A single aspartate gives this site much of its character. It sits on a helix whose other exposed residues are mostly methionine, proline, valine, threonine and tyrosine, so a binder here meets one negative charge in largely greasy surroundings. The target is a PaaI family thioesterase from an unclassified Salinisphaera, and the sequence shown may be only one domain of it. The binder is a nanobody. All structures here are computed models, and each change in binding is a structure prediction model's judgement of the variant's interface, not a laboratory measurement.

Target sequence: MSEVSPADIERMIADNVDLAEGFRFEVLDLADGARVKLHYNDRMLRLGGTISGPVLMMLVDTAMYAAVIAHAEHGQYGVTSHLNIEFLRRPPPAALIAKARLLRVGRRQVTGTVVIHSEGESRPVLHATGGYALFPPVRGA

Starting nanobody: EVQLVESGGGLVQAGESLRLSCAASGSISGFFVLGWYRQPPGKQREGVAAIYRFGAAFYAESVKGRFAISKANAKNTVYLQMNSLRPEDTAVYYCKVVQALETYWGQGTQVTVSS

Computed backbone of the complex, before any changes:
């Protein structure tokens, strides 16, 4: 598997910032999985002034995918096998930091967690556990 | 090495519906994001709708409530259902797939909405 740089992962994610919602992601580091920041945008809010569930789910997926691509052989071809999410606190209108950590990286299966904090807050707003199935390519070419 | 071909465009009257299809030449089951973009006459290309791997869908404000993006995994196809069309929706519509750190674009399909 060729090495995938943080810049490659950030570029892939940044291709989505020209979507109608204007979301901007920043890869903070990949050393121990992935830390991904979602910059605040008013379009993230639901009625009532908290960040919506779909935005949180998108950030979970983005952070986990970044970690899997960076640390699992053939991670770019992985598909989600399951995702379990606990919404712990209603997130105020602020940037979000997702920290993905891989708990097990096998040849055909990856298991990891994601924790999301509002920027500057010590208590998390979300915890998730997920599994990814990997499909290594046929040997050689 | 995914090739994308859009279809379903055409000329319609305001208030009518169209469904655009984007057929992929290879599997898109490993996609990160699938999207539809459009380029109105004389304007820059703009995002219309996107669907992320976990099924979260996002829409441009101008199309919310009228357009719906979906994916048929078994058919390797992305759809855009466009209801209550307006003359302002006139554009070339493009499909985009982001997968395995690559971005793929279709060639576009023309949608023209007459008043």
């Amino acid at each position: 598997m060729s090495e995938v740089s943080p810049a490659d992962i950030e570029r892939m994610i940044a291709d989505n910032v020209d979507l109608a919602e204007g979301f901007r992601f920043e890869v903070l580091d990949l050393a121990d999985g992935a830390r991904v920041k979602l910059h605040y945008n008013d379009r993230m809010l639901r009625l009532g002034g908290t960040i919506s569930g779909p935005v949180l789910m998108m950030l979970v997926d983005t952070a986990m995918y970044a970690a899997v691509i960076a640390h699992a052989e053939h991670g770019q071809y992985g598909v989600t096998s399951h995702l379990n999410i606990e919404f712990l606190r209603r997130p105020p209108p602020a940037a979000l930091i997702a920290k993905a950590r891989l708990l097990r990286v096998g040849r055909r299966q990856v298991t990891g967690t994601v924790v999301i904090h509002s920027e500057g807050e010590s208590r998390p707003v979300l915890h998730a556990t997920g599994g990814y199935a990997l499909f290594p390519p046929v040997r050689g070419a | 090495e995914v090739q994308l071909v859009e279809s379903g465009g055409g000329l319609v009257q305001a208030g009518e519906s169209l469904r655009l299809s984007c057929a992929a030449s290879g599997s898109i089951s490993g996609f990160f994001v699938l999207g539809w973009y459009r380029q109105p006459p004389g304007k820059q290309r703009e995002g219309v709708a996107a669907i992320y791997r976990f099924g979260a869908a996002f829409y441009a404000e101008s199309v919310k409530g009228r357009f719906a993006i979906s994916k048929a995994n078994a058919k390797n196809t992305v759809y855009l259902q466009m209801n209550s069309l307006r003359p302002e929706d006139t554009a070339v519509y493009y499909c985009k797939v982001v997968q395995a750190l690559e971005t793929y674009w279709g060639q576009g399909t023309q949608v023209t909405v007459s008043s």

Residues are numbered sequentially along each chain as shown, not by an antibody scheme. The aspartate is the target's Asp61. In the starting model, the binder's CDR2 covers it: Arg53 forms a salt bridge with it, and Phe54 lies against it and the target's Thr80 and Leu83. Nearby, Tyr52 and Phe58 rest on the target's Met58. Phe32 in CDR1 contacts Met12, Thr62 and Tyr65, while CDR3 brings Val98 and Leu101 to the Met12 side of the site. Each step below is compared with the parent, the best design so far.

**Step 1: CDR2, positions 52 and 54**

The changes are p.Tyr52Gly/p.Phe54Ser, and predicted affinity is far lower. The parent stays as it is. Tyr52 covers the target's Met58, and Phe54 touches Asp61, Thr80 and Leu83. The variant has no reliably modelled placement, so its new contacts cannot be read. One likely factor is the loss of tyrosine's broad contact with Met58, which glycine has no side chain to replace, but the pair does not show how the cost is divided.

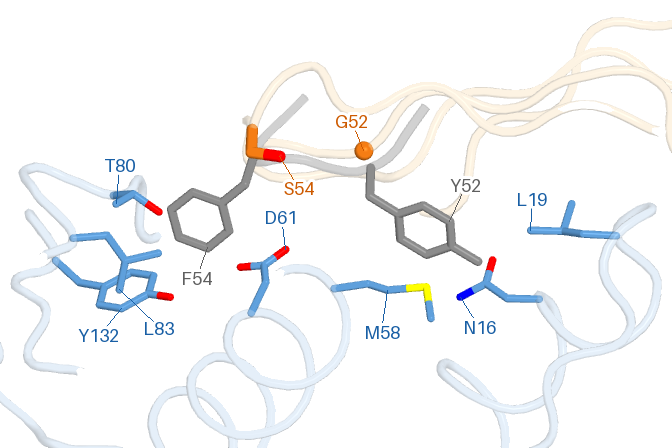
Close-up of p.Tyr52Gly and p.Phe54Ser laid onto the parent's pose, near the target's Met58, Asp61, Thr80 and Leu83, with old side chains gray, new ones orange and target residues blue. Each close-up shows one of several predicted models, with close polar atoms joined by dashes; the text follows the consensus of the predictions, so the two can differ.

**Step 2: positions 33 and 52**

With p.Val33Leu/p.Tyr52Lys, predicted affinity falls, though less drastically than in step 1. The parent is kept. Val33, in CDR1, sits against the target's Asn16, and Tyr52 again covers Met58. The model does not place this variant dependably either. Lysine puts a charge where an aromatic ring met a greasy methionine, a plausible reason for the loss, although the leucine may also contribute.

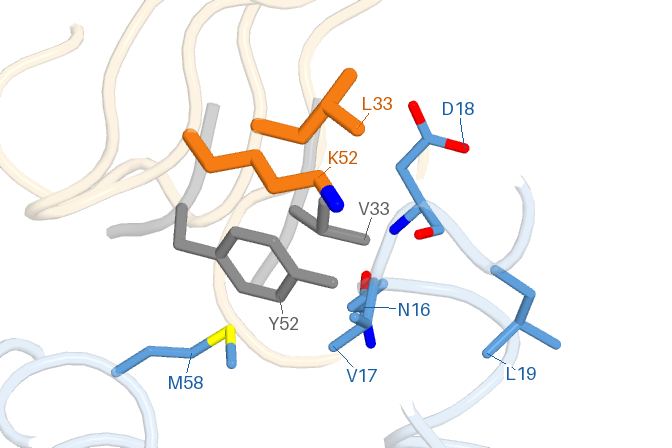
Close-up of p.Val33Leu and p.Tyr52Lys, with the target's Asn16, Val17, Asp18, Leu19 and Met58 drawn.

**Step 3: CDR3, positions 96 and 101**

The combination p.Lys96Asn/p.Leu101Tyr is predicted to be strongly deleterious, and the parent is unchanged. In the parent, the Lys96 side chain hydrogen-bonds to the backbone of the target's Asp15, while Leu101 nestles among Val4, Met12 and Ile69. What replaces these contacts is uncertain in the model. Tyrosine is larger and more polar than leucine and may suit this greasy patch poorly; the shorter asparagine could also matter.

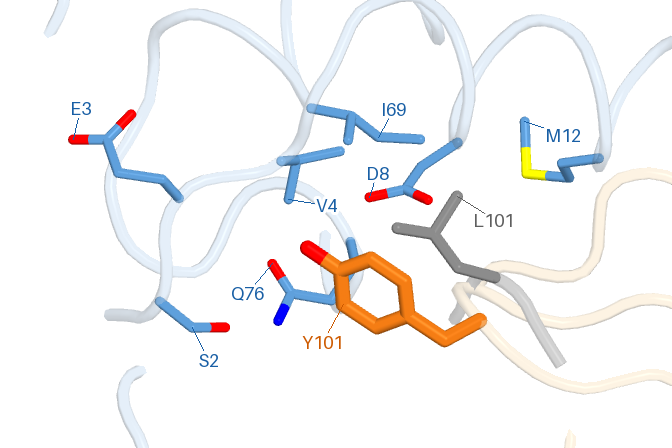
Close-up of p.Leu101Tyr laid onto the parent's pose, with the target's Val4, Asp8, Met12 and Ile69 among the residues drawn.

**Step 4: positions 54 and 100**

The changes p.Phe54Gly/p.Ala100Gly are predicted to strengthen binding by a large margin, and both enter the new parent. Phe54 gives up its contacts with the target's Asp61, Thr80 and Leu83, but the backbone of Gly54 now hydrogen-bonds to Asp61. In CDR3, Ala100 had touched Gln76 and Tyr77; Gly100 instead makes a backbone hydrogen bond to Tyr65. Arg53 trades its salt bridge with Asp61 for a hydrogen bond to Thr80, Ala56 reaches Pro54, and Gln99 reaches Tyr77. Removing side-chain bulk may let the two loops sit closer, though the separate contributions are unknown.

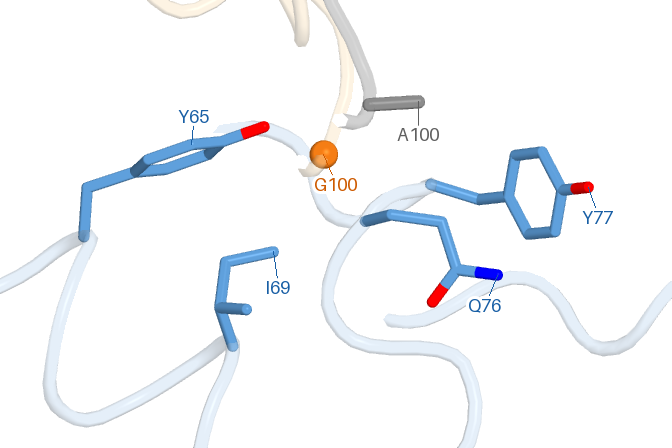
Close-up of p.Ala100Gly, with the target's Tyr65, Ile69, Gln76 and Tyr77 drawn.

**Step 5: positions 58 and 101**

Predicted affinity is higher with p.Phe58Leu/p.Leu101Val, and the pair is carried forward. Leu58 keeps the parent's contacts with the target's Pro54, Val55 and Met58, losing only Phe23. Val101 keeps all four of its partners: Val4, Asp8, Ile9 and Met12. Elsewhere, Phe32 gains Val17 and the Tyr52 side chain hydrogen-bonds to that residue's backbone, while Ala56 loses Pro54 and Val98 loses Asn16. Smaller greasy side chains perhaps fill these places with less crowding; which of the two matters more is not resolved.

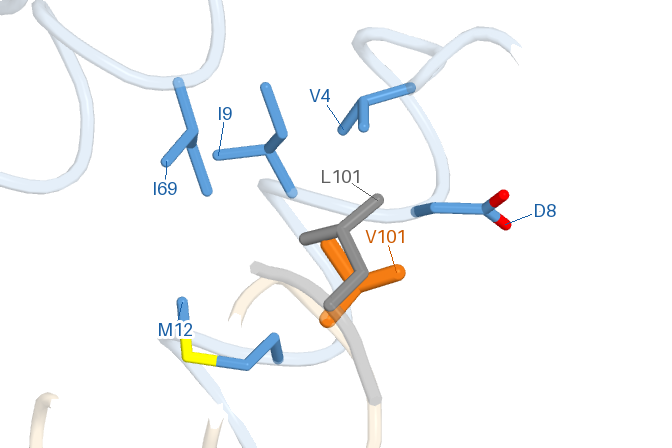
Close-up of p.Leu101Val, with the target's Val4, Asp8, Ile9, Met12 and Ile69 drawn.

**Step 6: positions 29, 30 and 102**

Together, p.Ser29Ala/p.Gly30Ser/p.Glu102Lys are predicted to be beneficial, and all three join the parent. In CDR1, residue 29 only grazes the target's strand, at Val79 before the change and at Gly78 and Val79 after it. Residue 30 moves from light contact with Gln76, Gly78 and Val79 to a firmer one with Tyr77. The added serine side chain may supply part of the gain. Residue 102 has no lasting target contact in either form, so the contacts say nothing about what its lysine does.

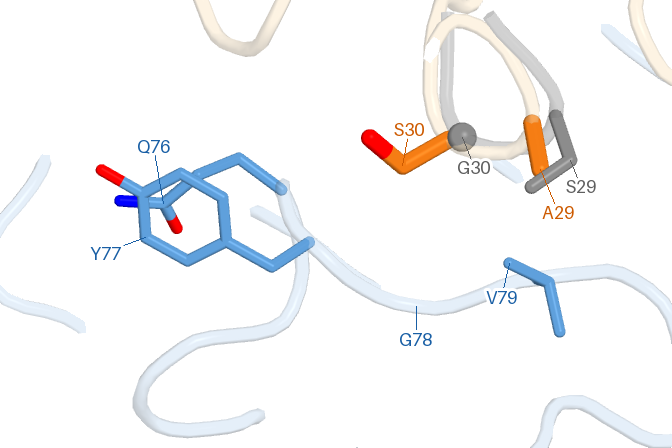
Close-up of p.Ser29Ala and p.Gly30Ser, with the target's Gln76, Tyr77, Gly78 and Val79 drawn.

**Step 7: positions 29, 100 and 101**

The set p.Ala29Ser/p.Gly100Ala/p.Val101Leu restores three starting residues, and predicted affinity drops sharply. The parent stands. Gly100 holds the backbone hydrogen bond to the target's Tyr65, and Val101 sits among Val4, Asp8, Ile9 and Met12; Ala29 has only light contact. The variant's own pose is unreliable. Extra bulk at the two CDR3 positions may be poorly tolerated, but the three changes are not separated.

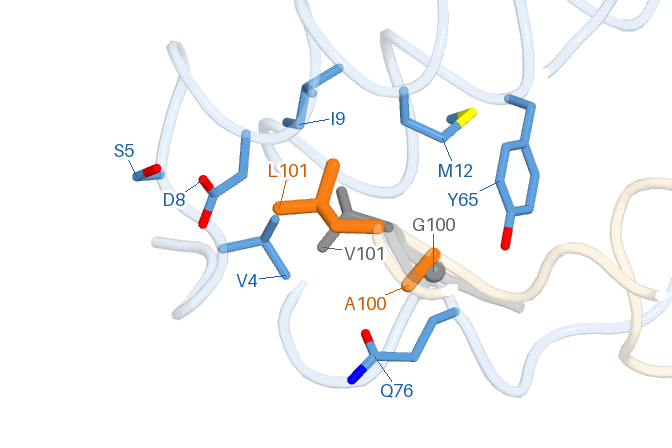
Close-up of p.Gly100Ala and p.Val101Leu laid onto the parent's pose, with the target's Val4, Asp8, Ile9, Met12 and Tyr65 among the residues drawn.

**Step 8: positions 29 and 57**

Introducing p.Ala29Gly/p.Ala57Gly is predicted to weaken binding greatly, so neither change is kept. Ala29 lightly meets the target's Gly78 and Val79, and Ala57, in CDR2, lightly meets Pro54. Contacts this slight do not explain so large a fall, and the variant's placement is too uncertain to add anything.

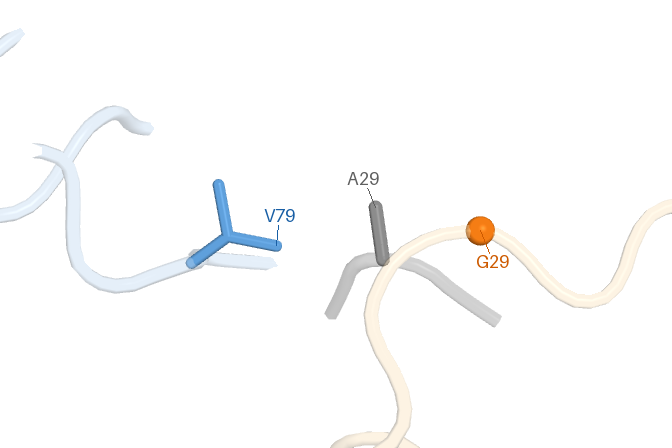
Close-up of p.Ala29Gly beside the target's Val79.

**Step 9: positions 29, 96 and 98**

For p.Ala29Val/p.Lys96Ser/p.Val98Leu, predicted affinity is again far lower, and the parent is retained. Lys96 now hydrogen-bonds to the target's Asn16, Val98 rests on Met12, and Ala29 stays at the edge of the strand. No trustworthy pose shows what the replacements do. Serine is much shorter than lysine and may not reach Asn16, which offers one partial explanation; the other two changes remain possible contributors.

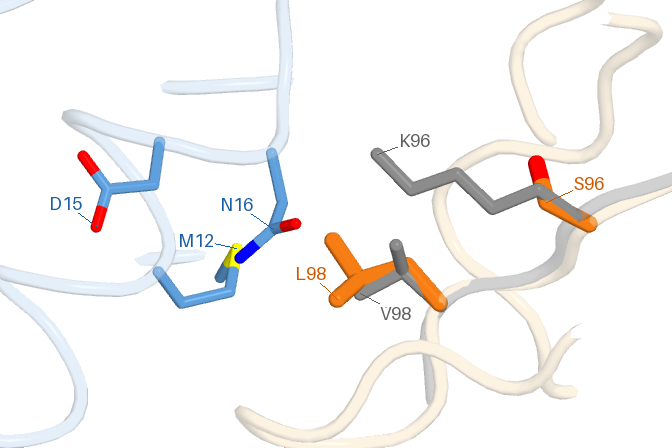
Close-up of p.Lys96Ser and p.Val98Leu laid onto the parent's pose, with the target's Met12, Asp15 and Asn16 drawn.

**Step 10: positions 59, 99 and 100**

The trio p.Tyr59Lys/p.Gln99Ile/p.Gly100Ile is predicted to be severely deleterious and is set aside. Tyr59 makes slight contact with the target's Glu21, Gln99 lies against Tyr77, and Gly100 supplies the backbone hydrogen bond to Tyr65. The model offers no dependable replacement for these contacts. A branched, bulky isoleucine in place of glycine may disturb the close approach to Tyr65, though the blame cannot be assigned to it alone.

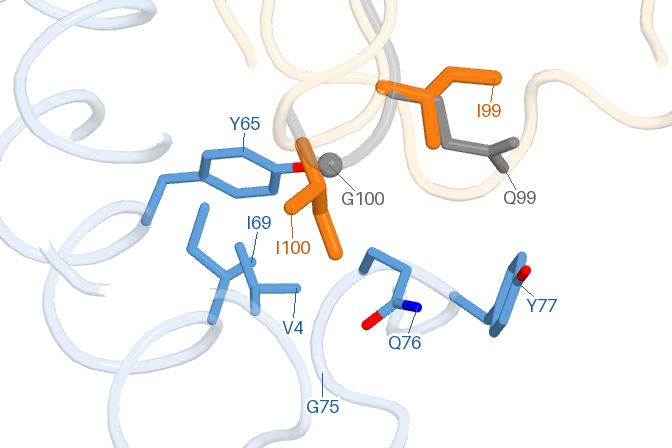
Close-up of p.Gln99Ile and p.Gly100Ile laid onto the parent's pose, with the target's Tyr65, Ile69, Gln76 and Tyr77 among the residues drawn.

**Step 11: position 54**

The lone change p.Gly54Ser is predicted to strengthen binding, and it becomes part of the parent. The backbone hydrogen bond to the target's Asp61 survives, and the new side chain adds another to the same residue. Around it, Tyr52 also comes to touch Asp61, Arg53 gains a hydrogen bond to Tyr132, and Thr103 exchanges its hydrogen bond with Asn16 for simple contact. Because nothing else is changed, the gain belongs to this substitution; a small polar group beside a charged aspartate is its likely basis.

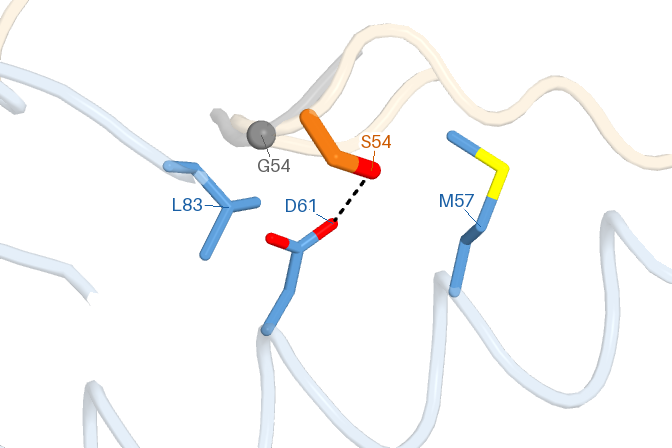
Close-up of p.Gly54Ser, with the target's Met57, Asp61 and Leu83 drawn.

**Step 12: positions 35 and 100**

On testing p.Gly35Met/p.Gly100Leu, predicted affinity falls steeply; the parent does not change. Gly35, in CDR1, has only a passing contact with the target's Leu19, whereas Gly100 makes the backbone hydrogen bond to Tyr65. The variant's contacts cannot be read with confidence. Both changes replace glycine with a much larger side chain, so crowding is a reasonable inference at either position.

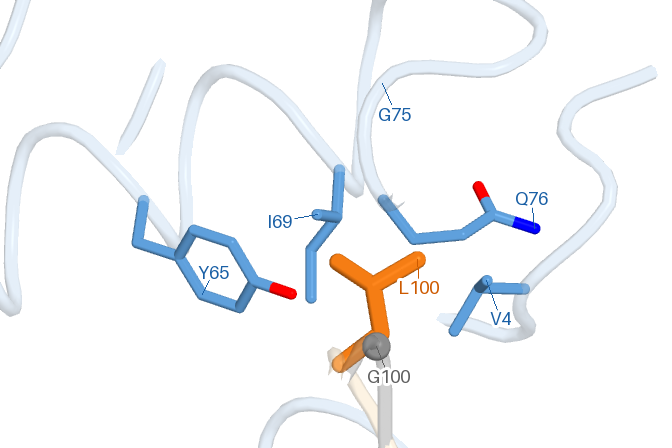
Close-up of p.Gly100Leu laid onto the parent's pose, with the target's Val4, Tyr65, Ile69, Gly75 and Gln76 drawn.

**Step 13: positions 30 and 58**

The pair p.Ser30Gln/p.Leu58Glu is predicted to be highly deleterious, leaving the parent in place. Ser30 touches the target's Tyr77, and Leu58 lies on Pro54 and Met58. The new arrangement is not reliably modelled. Glutamate brings a negative charge to a greasy contact, which probably suits it badly, while the share due to the longer glutamine is unknown.

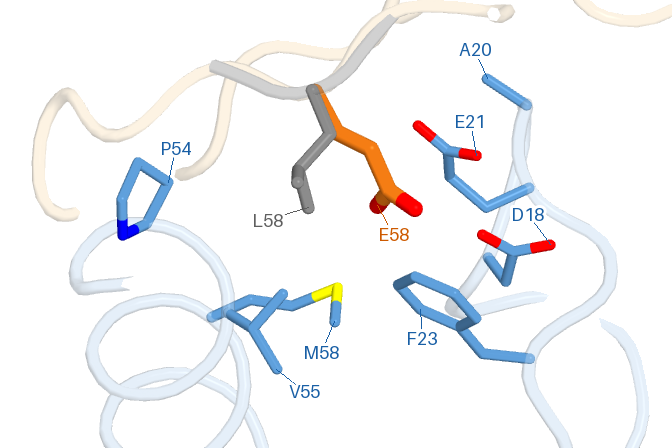
Close-up of p.Leu58Glu laid onto the parent's pose, with the target's Pro54, Val55 and Met58 among the residues drawn.

**Step 14: positions 52 and 96**

Changing p.Tyr52Ser/p.Lys96Arg is predicted to weaken binding markedly, and the parent remains. Tyr52 touches the target's Val17, Met58 and Asp61 and hydrogen-bonds to the backbone of Val17. Lys96 hydrogen-bonds to Asn16 and lies along Leu19. No firm pose emerges for the variant. Serine is too small to match tyrosine's contact surface, a likely part of the loss; arginine keeps the positive charge, and its own effect is unclear.

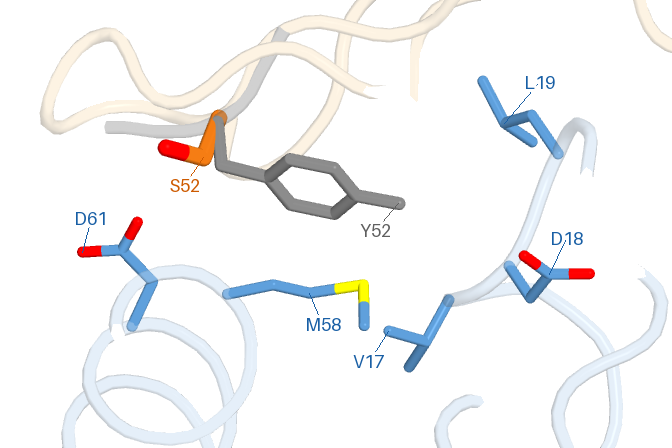
Close-up of p.Tyr52Ser laid onto the parent's pose, with the target's Val17, Asp18, Leu19, Met58 and Asp61 drawn.

**Step 15: positions 34 and 53**

Predicted affinity is much lower for p.Leu34Val/p.Arg53Tyr, and the parent is kept. Arg53 hydrogen-bonds to the backbone of the target's Gly78 and to Thr80 and Tyr132, and also touches Val79. Tyr53 instead meets Thr80, His82 and Leu83 and hydrogen-bonds to the backbone of Ser81 and His82. The whole pose shifts: Phe32 loses Met12 and Val17, and Ser30 swaps Tyr77 for Val79. Tyrosine lacks arginine's charge and evidently does not reproduce its contacts, though Leu34, which only skims Leu19, changes too.

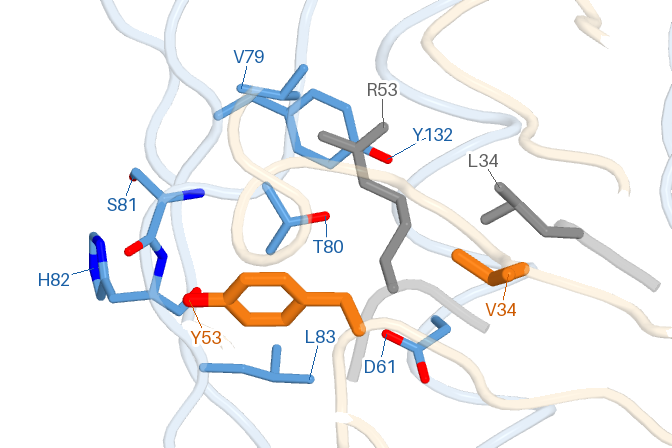
Close-up of p.Leu34Val and p.Arg53Tyr, with the target's Val79, Thr80, Ser81, His82, Leu83 and Tyr132 among the residues drawn.

**Step 16: positions 30 and 54**

The changes p.Ser30Gly/p.Ser54Leu are predicted to be strongly deleterious, and the parent is unaltered. Leu54 retains the backbone hydrogen bond to the target's Asp61 and newly touches Thr80 and Leu83, but the side-chain hydrogen bond to Asp61 is gone. Tyr52 also loses Asp61, and Gly30 gives up the firmer contact with Tyr77. A greasy side chain cannot satisfy the aspartate as serine does, which may explain part of the result.

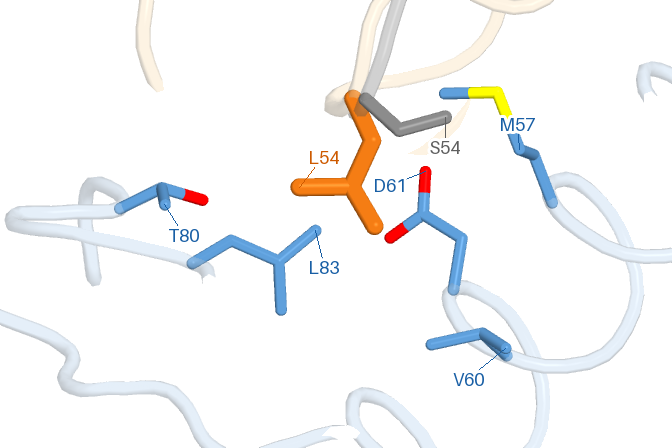
Close-up of p.Ser54Leu, with the target's Met57, Val60, Asp61, Thr80 and Leu83 drawn.

**Step 17: positions 32 and 58**

With p.Phe32Asp/p.Leu58Phe, a large drop in affinity is predicted, and the parent holds. Phe32 spans the target's Met12, Val17, Asp61, Thr62 and Tyr65; Leu58 covers Pro54 and Met58. The variant's pose is unreliable. Aspartate removes the aromatic surface and brings a second negative charge near Asp61, so repulsion is a plausible cause, with the return to Phe58 a possible contributor.

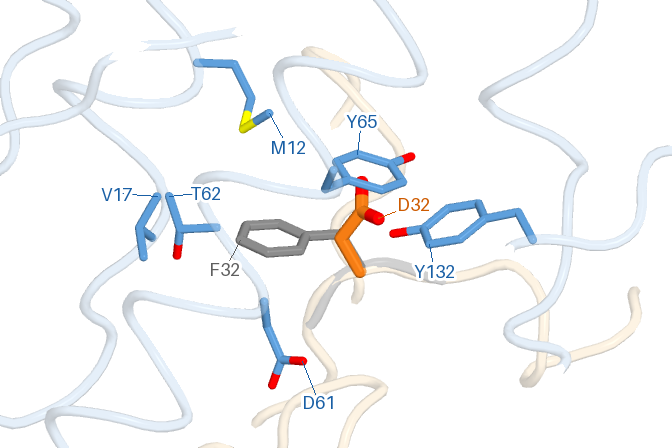
Close-up of p.Phe32Asp laid onto the parent's pose, with the target's Met12, Val17, Asp61, Thr62 and Tyr65 among the residues drawn.

**Step 18: position 52**

The single change p.Tyr52Met is predicted to weaken binding, a plain loss rather than a drastic one, and is not adopted. Met52 keeps contact with the target's Met58 and Asp61 but loses Val17, including the hydrogen bond to its backbone. Ala56 also loses Met57, Leu58 loses Pro54, and Thr103 loses Asn16. Methionine is greasy but cannot form tyrosine's side-chain hydrogen bond, a likely reason for the decline.

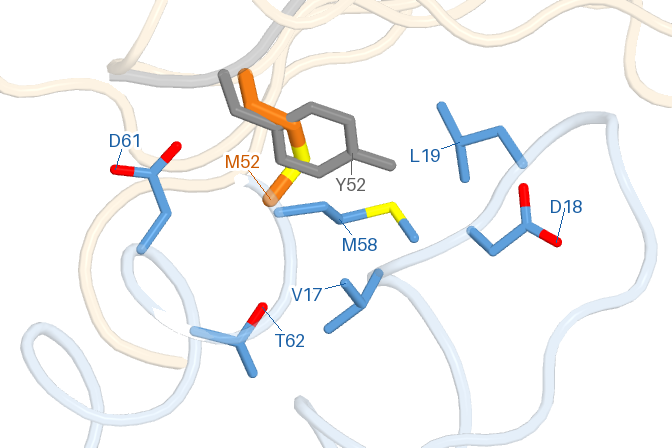
Close-up of p.Tyr52Met, with the target's Val17, Met58 and Asp61 among the residues drawn.

**The best design and what the site wants**

The best design is the parent left standing after step 18. It differs from the starting nanobody by p.Ser29Ala/p.Gly30Ser/p.Phe54Ser/p.Phe58Leu/p.Ala100Gly/p.Leu101Val/p.Glu102Lys, and its predicted affinity is far higher.

Best nanobody: EVQLVESGGGLVQAGESLRLSCAASGSIASFFVLGWYRQPPGKQREGVAAIYRSGAALYAESVKGRFAISKANAKNTVYLQMNSLRPEDTAVYYCKVVQGVKTYWGQGTQVTVSS

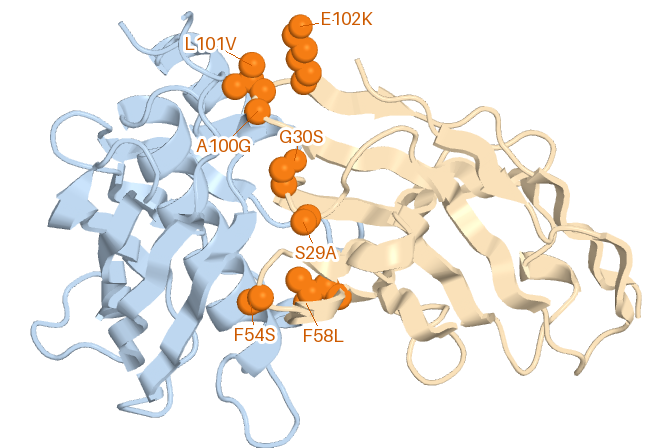
The whole complex, with the target pale blue, the nanobody pale orange and the side chains that differ from the start shown as orange spheres.

The predictions favor a CDR2 that meets the target's Asp61 with something small and polar. Serine at position 54 is the clearest case, since it improves on glycine by itself; leucine there accompanies a large loss. Tyrosine is favored at position 52, where it joins a ring to a hydrogen bond with Val17's backbone. Methionine alone is worse, and glycine, lysine and serine all appear in weakened combinations. Arg53 seems worth keeping for its links to Gly78, Thr80 and Tyr132, although its one replacement was tested alongside another change.

Over the target's Pro54 and Met58, leucine at position 58 looks suitable and glutamate looks unwise. Phe32 offers broad aromatic contact between Met12 and Tyr65, and a negative charge there is best avoided. In CDR3, the predictions favor glycine at 100, beside Tyr65: alanine, isoleucine and leucine each occur in much weaker variants. Valine at 101 suits the patch around Val4, Ile9 and Met12, whereas leucine and tyrosine fare worse in company. Lys96, which bonds to Asn16, is also best left alone, with the same caution about paired changes.

At the CDR1 edge, alanine at 29 and serine at 30 belong to the best design, but their individual value is unproven, as is that of Lys102. The broad lesson is to keep the greasy contacts modest in size, give Asp61 a small polar partner, and avoid bulk where the backbone itself makes the contact.